# Tuning a nanobody against a stress-response A/B barrel protein

The target is a stress-response A/B barrel domain-containing protein from the Leotiomyceta fungi, possibly just one domain of it.

Target sequence: MAPITRVTMIKLREEDIDMALKGFETFAKTQTKEGKPYILSMEAGPARGSVRDQGYTFVTKSVFTCVDDQKFYEDKCPAHQEYKTFLKENTSGVSGLISVNFEPSCSFSI

Starting nanobody (VHH): QVQLQESGGGLVQPGGSLRLSCAASGTTSSFWARGWYRQAPGKERELVASILYLGSTYYAESVEGRFTISRDNVKNTLYLQMNSLKPEDTAMYYCRDFFDDSWGQGTQVTVSS

Here is the predicted structure of the unmutated complex.
């Protein structure tokens, strides 16, 4: 199965980024499907800023083994639902969010 | 920083029950995720059960149906009810707060006839 990569960009106020990151780390430590961790990799961090960032300040990247796991993440994963609620309750709010899923068609590394 | 203290371990016969407690103090929050880990001699520490902010629970396959995790948000205390104990459950049991990444010092559970 080809892995699915999900990139999520979020508009958060600068003072909320550390809290969002702590919540994401908690999510990473608690995510399970059928009793086992299922997300192949998880990364998050503050945006470094650019002229084309359109005000997005926080970025996550998650890699799934297959499309079924990515759908479970979106629809049923309790840790993911908890993280979304955590963000809503522990920040001044998410003023923008973009999520993209893709299957890498080409890859390059040095 | 949250401080965690486990209690309730002991010696019990196979088939018996124990209830572990983990009291949290210091800078505490009722919004965090917590769990129980165990470490048997010669083995790595493993997650046994967890409970998330909204009350979702996870159980390791080896304990599902026998152990129940719960919490008391007023007392800021996490519990592990352990029923139908087996010799394989013998381990040092640790409480963890995932948000602060804090650990208790552990409580020993020994299941032996």
């Amino acid at each position: 199965m080809a892995p699915i990569t999900r990139v999520t960009m979020i508009k958060l106020r600068e003072e909320d980024i550390d809290m969002a990151l702590k919540g994401f780390e908690t999510f990473a430590k608690t995510q399970t499907k059928e009793g086992k961790p299922y997300i192949l990799s998880m990364e998050a961090g503050p945006a470094r800023g650019s002229v084309r960032d359109q005000g997005y300040t926080f970025v996550t990247k998650s890699v799934f083994t297959c499309v079924d796991d990515q759908k479970f993440y979106e629809d049923k994963c309790p840790a993911h639902q908890e993280y979304k609620t955590f963000l809503k309750e522990n920040t001044s709010g998410v003023s923008g969010l973009i999520s993209v899923n893709f299957e890498p068609s080409c890859s390059f590394s040095i | 920083q949250v401080q965690l203290q486990e209690s309730g371990g002991g010696l019990v016969q196979p088939g018996g029950s124990l209830r572990l407690s983990c009291a949290a103090s210091g800078t505490t929050s009722s919004f965090w995720a917590r769990g129980w880990y165990r470490q048997a001699p010669g083995k790595e520490r493993e997650l046994v059960a967890s409970i998330l902010y909204l009350g979702s629970t996870y159980y390791a396959e080896s304990v599902e149906g026998r152990f129940t995790i719960s919490r008391d948000n007023v007392k800021n205390t996490l519990y592990l009810q352990m029923n139908s104990l087996k010799p394989e459950d013998t381990a040092m049991y640790y409480c963890r707060d995932f948000f602060d990444d804090s650990w208790g010092q552990g409580t020993q559970v020994t299941v032996s006839s």

Numbering runs sequentially along each chain rather than following an antibody scheme. All structures and binding effects here come from computer prediction, not from laboratory tests.

The site spans two helical stretches of the target, Met19 to Thr30 and Pro78 to Asn90, plus a loop containing Thr32 and Gly35. The nanobody's CDR3 lies along the first stretch, with Phe99 reaching across to target Phe86, which Trp32 of CDR1 also touches. CDR2 covers the area around target Glu82 and extends to the loop.

Each variant is built on and compared with the working design, meaning the best one so far.

## 1. W32Y/L54N/S56D

The interaction made by W32Y/L54N/S56D is predicted to lose a great deal of strength against the working design. In the starting nanobody, Trp32 rests on target Phe86, Leu54 lies against target Glu82 and Thr85, and Ser56 grazes Pro78 and Glu82. The variant has no reliable docked position, so its new contacts are unknown. A smaller ring at 32 or an acid near Glu82 could each hurt, but the three mutations can't be separated.

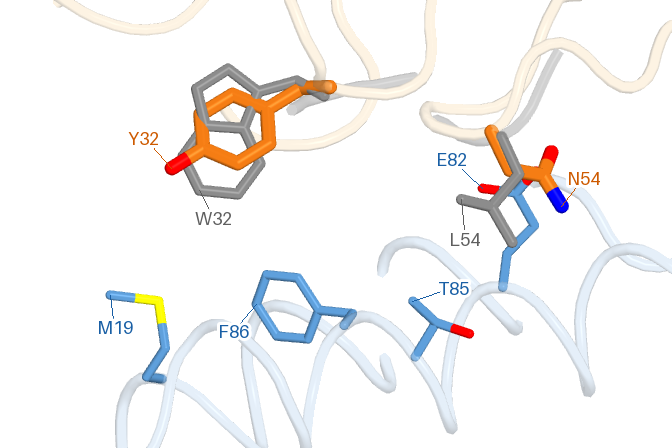
L54N and W32Y laid onto the earlier design's pose near target Met19, Glu82, Thr85 and Phe86, with old side chains gray, new ones orange and target residues blue. Throughout, dashed lines are the polar contacts of just the one model drawn; some don't hold up in repeat predictions, and the text doesn't count them.

## 2. F98Y/F99M

Taken as a pair, F98Y/F99M appears to strongly disfavor binding in the prediction. In CDR3, Phe98 sits against target Lys29 and Thr30, with a backbone hydrogen bond to Lys29, while Phe99 nestles among target Met19, Lys22 and Phe86. After mutation, no convincing complex forms. The added hydroxyl may fit poorly, or methionine may be a weak substitute for a flat ring.

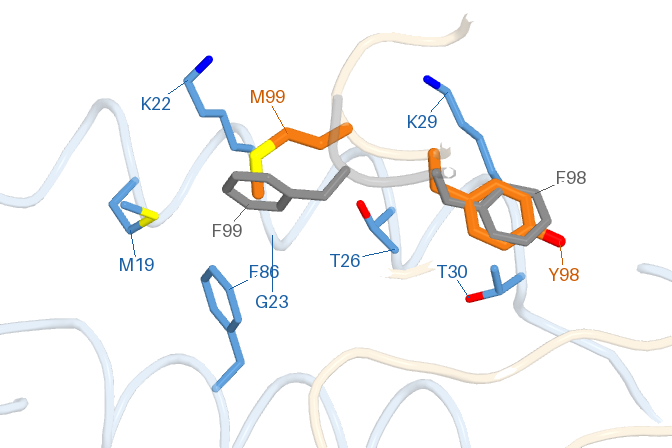
F99M and F98Y with target Met19, Lys22, Lys29, Thr30 and Phe86.

## 3. L54E

In the L54E variant, the modelled interaction with the target is greatly weakened. Leu54 of CDR2 contacts target Glu82 and Thr85 and hydrogen-bonds to Glu82 through its backbone, whereas the glutamate version finds no dependable pose. This single mutation puts a negative charge beside Glu82, with target Glu89 also nearby, so repulsion is the likely explanation.

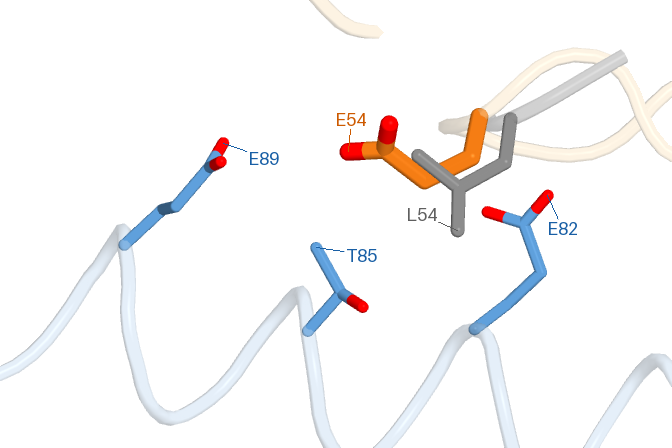
L54E with target Glu82, Thr85 and Glu89.

## 4. Y53L/L54K/F98W

The predicted affinity of Y53L/L54K/F98W is lower than that of the working design. Binder Tyr53 has a backbone hydrogen bond to target Glu82 and another hydrogen bond to Glu89, and leucine has no polar side chain to offer there. Lysine at 54 might seem to suit these acids, while tryptophan at 98 may crowd target Lys29 and Thr30. The variant's placement is too uncertain to check either idea.

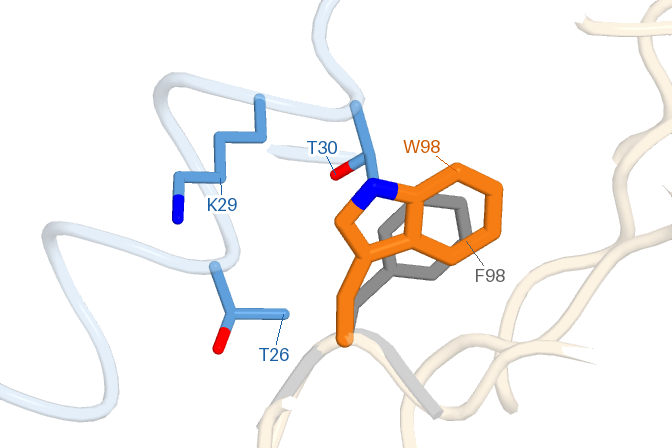
F98W with target Thr26, Lys29 and Thr30.

## 5. S29F/Y53S/Y58N

With S29F/Y53S/Y58N, the binder is expected to hold the target about as tightly as before. Ser53 keeps the backbone bond to target Glu82 and trades the Glu89 hydrogen bond for a second one to Glu82. Asn58 still touches target Thr32 and Gly35 but lacks the tyrosine's bond to the Gly35 backbone.

Binder position 29 makes no lasting contact as either residue, and Phe99 loses touch with target Met19. The two CDR2 tyrosines seem replaceable, though gains and losses may be cancelling. The starting sequence remains the working design.

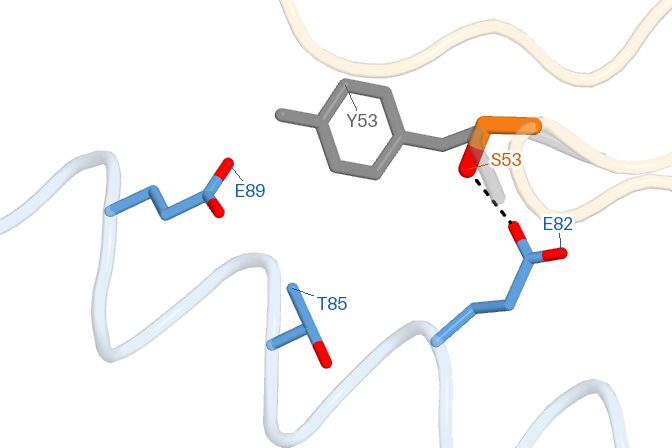
Y53S with target Glu82, Thr85 and Glu89.

## 6. D101R

Following D101R, computed affinity for the target drops sharply. Asp101 of CDR3 forms a salt bridge with target Lys29, and with arginine in its place there is no credible docking. The reversal removes an attraction and adds a positive charge where binder Arg96 already sits close to that lysine. The aspartate probably helps balance this cluster.

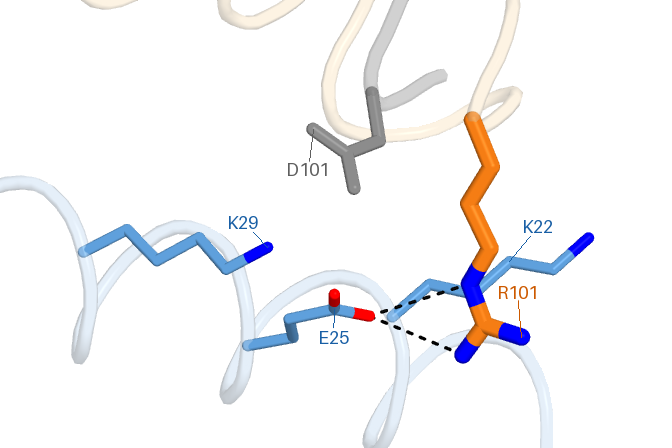
D101R with target Lys22, Glu25 and Lys29.

## 7. Y58P/F99R

The Y58P/F99R interaction is predicted to be far weaker than the working design's. Proline cannot reproduce the hydrogen bond from binder Tyr58 to target Gly35 and may distort its own strand. Arginine at 99 brings charge to the largely greasy patch of target Met19 and Phe86, next to positive Lys22. Either could explain why the variant fails to settle on the target.

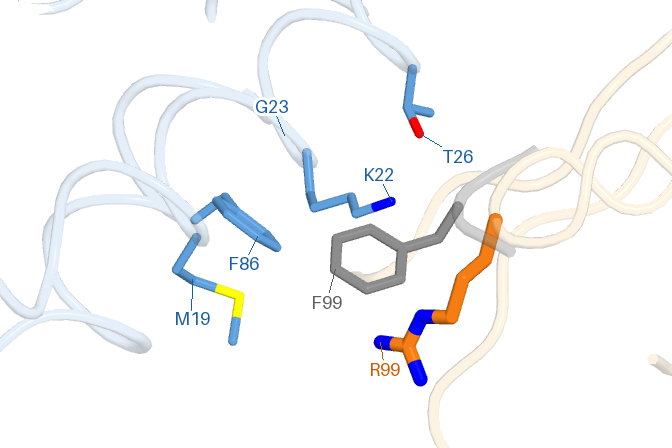
F99R with target Met19, Lys22, Thr26 and Phe86.

## 8. Y58Q/D101W

Taken together, Y58Q/D101W appears to work heavily against binding in the model. Binder Tyr58, which lies on target Thr32 and Gly35, and Asp101, the partner of target Lys29, are both replaced, and no trustworthy pose remains. Since variant 5 tolerates a polar amide at 58 and variant 6 suffers without Asp101, the lost salt bridge is the stronger suspect.

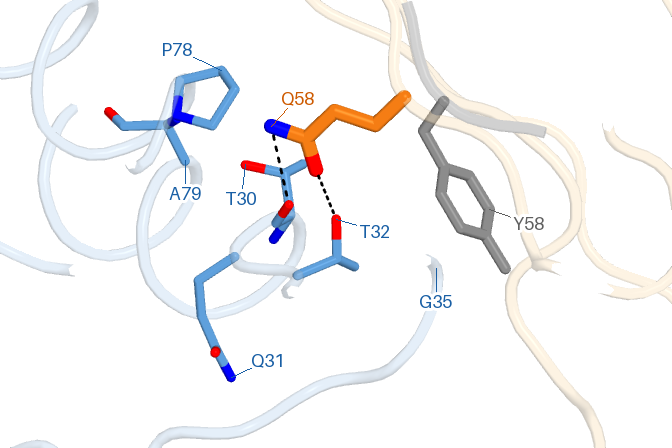
Y58Q with target Thr30, Thr32, Gly35 and Pro78.

## 9. L54Q/Y58S

In the L54Q/Y58S variant, the predicted interaction is strengthened. Gln54 keeps the leucine's contacts with target Glu82 and Thr85, including the backbone hydrogen bond. Ser58 gives up the tyrosine's hold on the loop and instead hydrogen-bonds to target Thr32. Binder Arg96 also comes to rest against target Lys29.

Glutamine is shaped much like glutamate but is neutral, which supports charge as the problem in variant 3. Which mutation brings the gain is unresolved, and both pass into the working design.

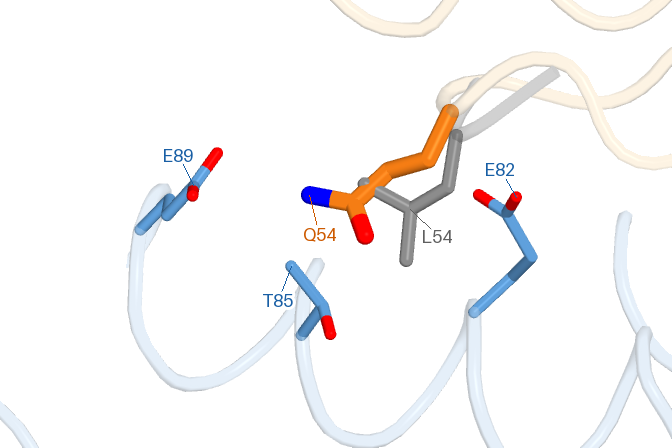
L54Q with target Glu82, Thr85 and Glu89.

## 10. F98Y/F99S

Compared with the new working design, F98Y/F99S has a much lower modelled affinity. Binder Phe99 now has a backbone hydrogen bond to target Lys22 as well as its contacts with Met19, Lys22 and Phe86, and serine is too small to cover that surface. Tyr98 again adds a hydroxyl near target Lys29 and Thr30. As in variant 2, no firm pose emerges and the blame can't be divided.

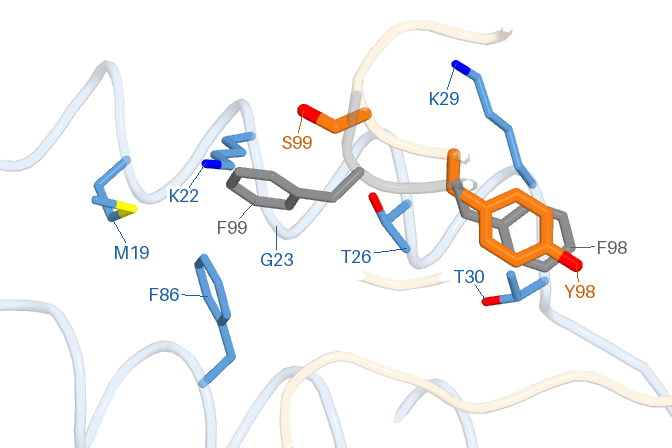
F98Y and F99S with target Met19, Lys22, Lys29, Thr30 and Phe86.

## 11. W32P

With W32P, the binder is predicted to bind just about as tightly. Although Trp32 touches target Phe86 in the starting design, it has no consistent contact in the working design, and neither does proline. That presumably explains why so drastic a swap costs so little. The mutation is not kept.

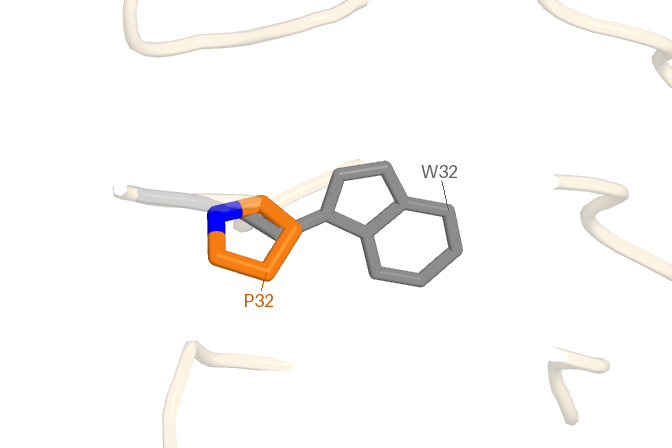
W32P, with no target residue close enough to be drawn.

## 12. F98M

Computed affinity following F98M is roughly maintained. Met98 keeps the backbone hydrogen bond to target Lys29 and the packing on Thr30, though it no longer leans on Lys29. An aromatic ring therefore seems optional here, provided a nonpolar side chain of similar size covers Thr30. With nothing gained, Phe98 stays.

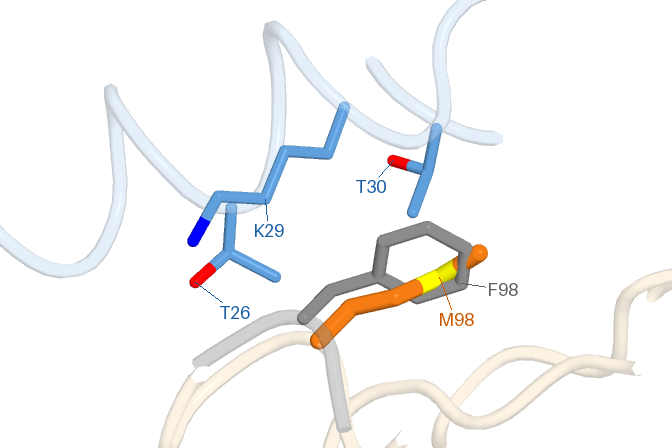
F98M with target Thr26, Lys29 and Thr30.

## 13. Q54F/F99L

The interaction made by Q54F/F99L is expected to lose strength against the working design. Phe54 retains the contacts with target Glu82 and Thr85 and adds Phe86, while binder Tyr53 gains packing and a hydrogen bond with target Thr26. Leu99, however, touches only target Lys22, losing Met19, Phe86 and the backbone bond.

The new contacts evidently don't compensate. The smaller side chain at 99 is the likelier cause, although a hydrophobic ring beside Glu82 may also carry a cost.

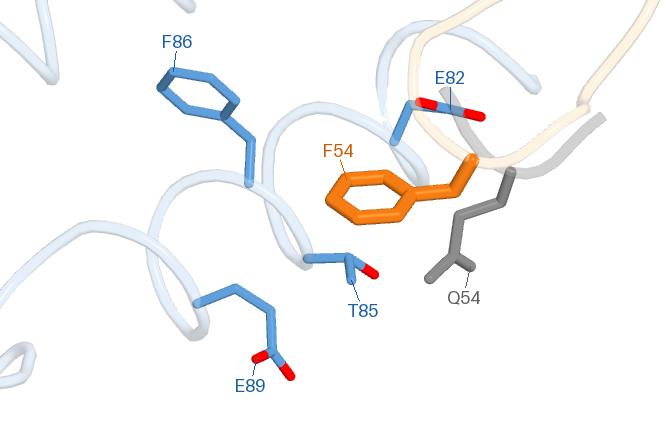
Q54F with target Glu82, Thr85, Phe86 and Glu89.

## 14. S29F

Taken on its own, S29F appears to favor binding in the prediction. Ser29 of CDR1 has no regular target contact, whereas Phe29 packs against target Phe86, plausibly burying more of that hydrophobic patch. The same mutation makes no such contact in variant 5, so its value seems to depend on the rest of the binder. It joins the working design.

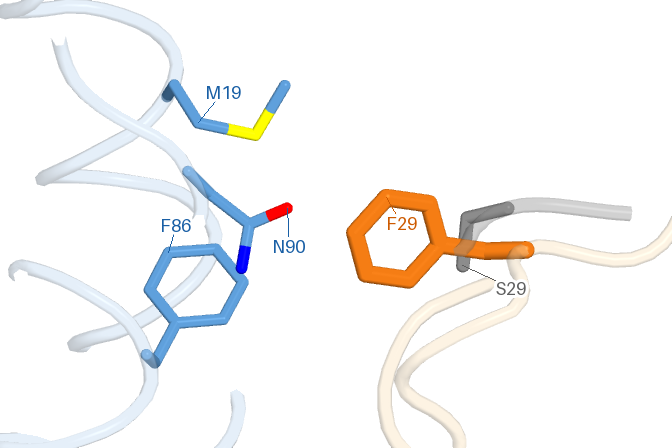
S29F with target Met19, Phe86 and Asn90.

## 15. A33L/F98Y/D101G

In the A33L/F98Y/D101G variant, the computed interaction is severely weakened, and no pose is well supported. Binder Ala33 only brushes target Thr30, and leucine may not fit there. Tyr98 alters the ring lying on target Lys29 and Thr30, while Gly101 removes both the salt bridge and the packing with Lys29. Given variant 6, losing the aspartate could be enough. Tyr98 is again in a poor variant, but is never tested alone.

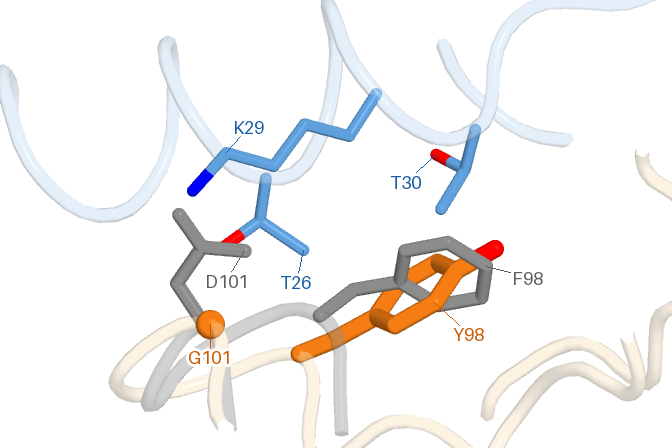
F98Y and D101G laid onto the earlier design's pose, with target Thr26, Lys29 and Thr30.

## 16. S30K/A33P/Y53S

The predicted affinity of S30K/A33P/Y53S is higher than that of the working design. Where Ala33 skims target Thr30, Pro33 packs on Thr26. Ser53 preserves the backbone bond to target Glu82, and binder position 30 has no stable contact as serine or lysine. Binder Trp32 regains target Phe86 as binder Phe31 loses it.

Proline may settle CDR1 into a better-fitting shape, but no variant isolates it. All three mutations are kept.

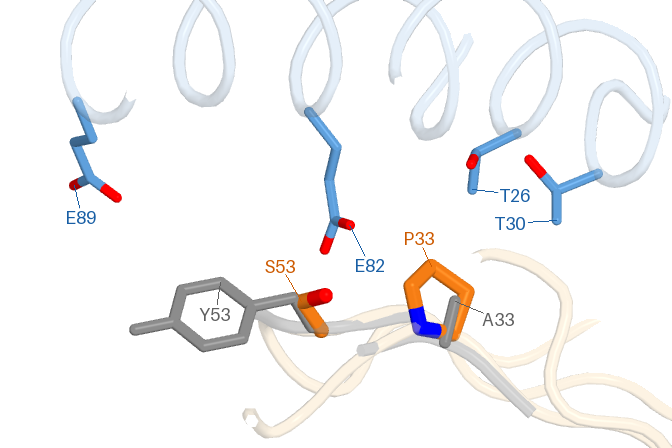
A33P and Y53S with target Thr26, Thr30, Glu82 and Glu89.

## What this target wants from a binder

The best design overall is variant 16, which carries S29F/S30K/A33P/Y53S/L54Q/Y58S. It is predicted to bind far better than the start, with moderate confidence in the modelled interface.

Final sequence: QVQLQESGGGLVQPGGSLRLSCAASGTTFKFWPRGWYRQAPGKERELVASILSQGSTSYAESVEGRFTISRDNVKNTLYLQMNSLKPEDTAMYYCRDFFDDSWGQGTQVTVSS

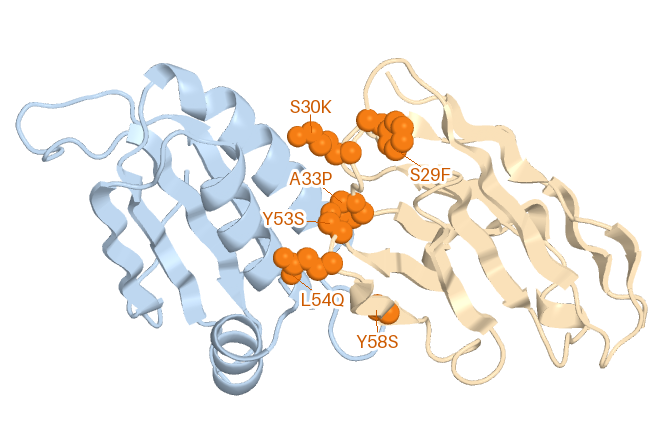
The final complex, with the target pale blue, the binder pale orange and the side chains that differ from the start as orange spheres.

In CDR3, the predictions favor an acid at 101 to pair with target Lys29, and phenylalanine or methionine at 98 over Thr30. They also favor Phe99 across target Met19, Lys22 and Phe86. Every variant replacing it does worse, though always with another mutation present.

In CDR2, Leu52, never varied, covers target Thr30, Pro78, Ala79 and Glu82. Positions 53 and 54 hold Glu82 through their backbones, and the favored combination is neutral and polar: Ser53, Gln54 and Ser58, the last bonding to target Thr32.

In CDR1, the predictions favor an aromatic ring against target Phe86, with compact Pro33 on Thr26. Which ring does the job shifts between designs: Phe29 helps when introduced, but Trp32 holds that contact in the final model.

The clearest things to avoid are an acid at 54, beside target Glu82, and a positive charge at 101, beside target Lys29. On less direct evidence, the predictions also argue against tyrosine or tryptophan at 98 and against giving up the ring at 99.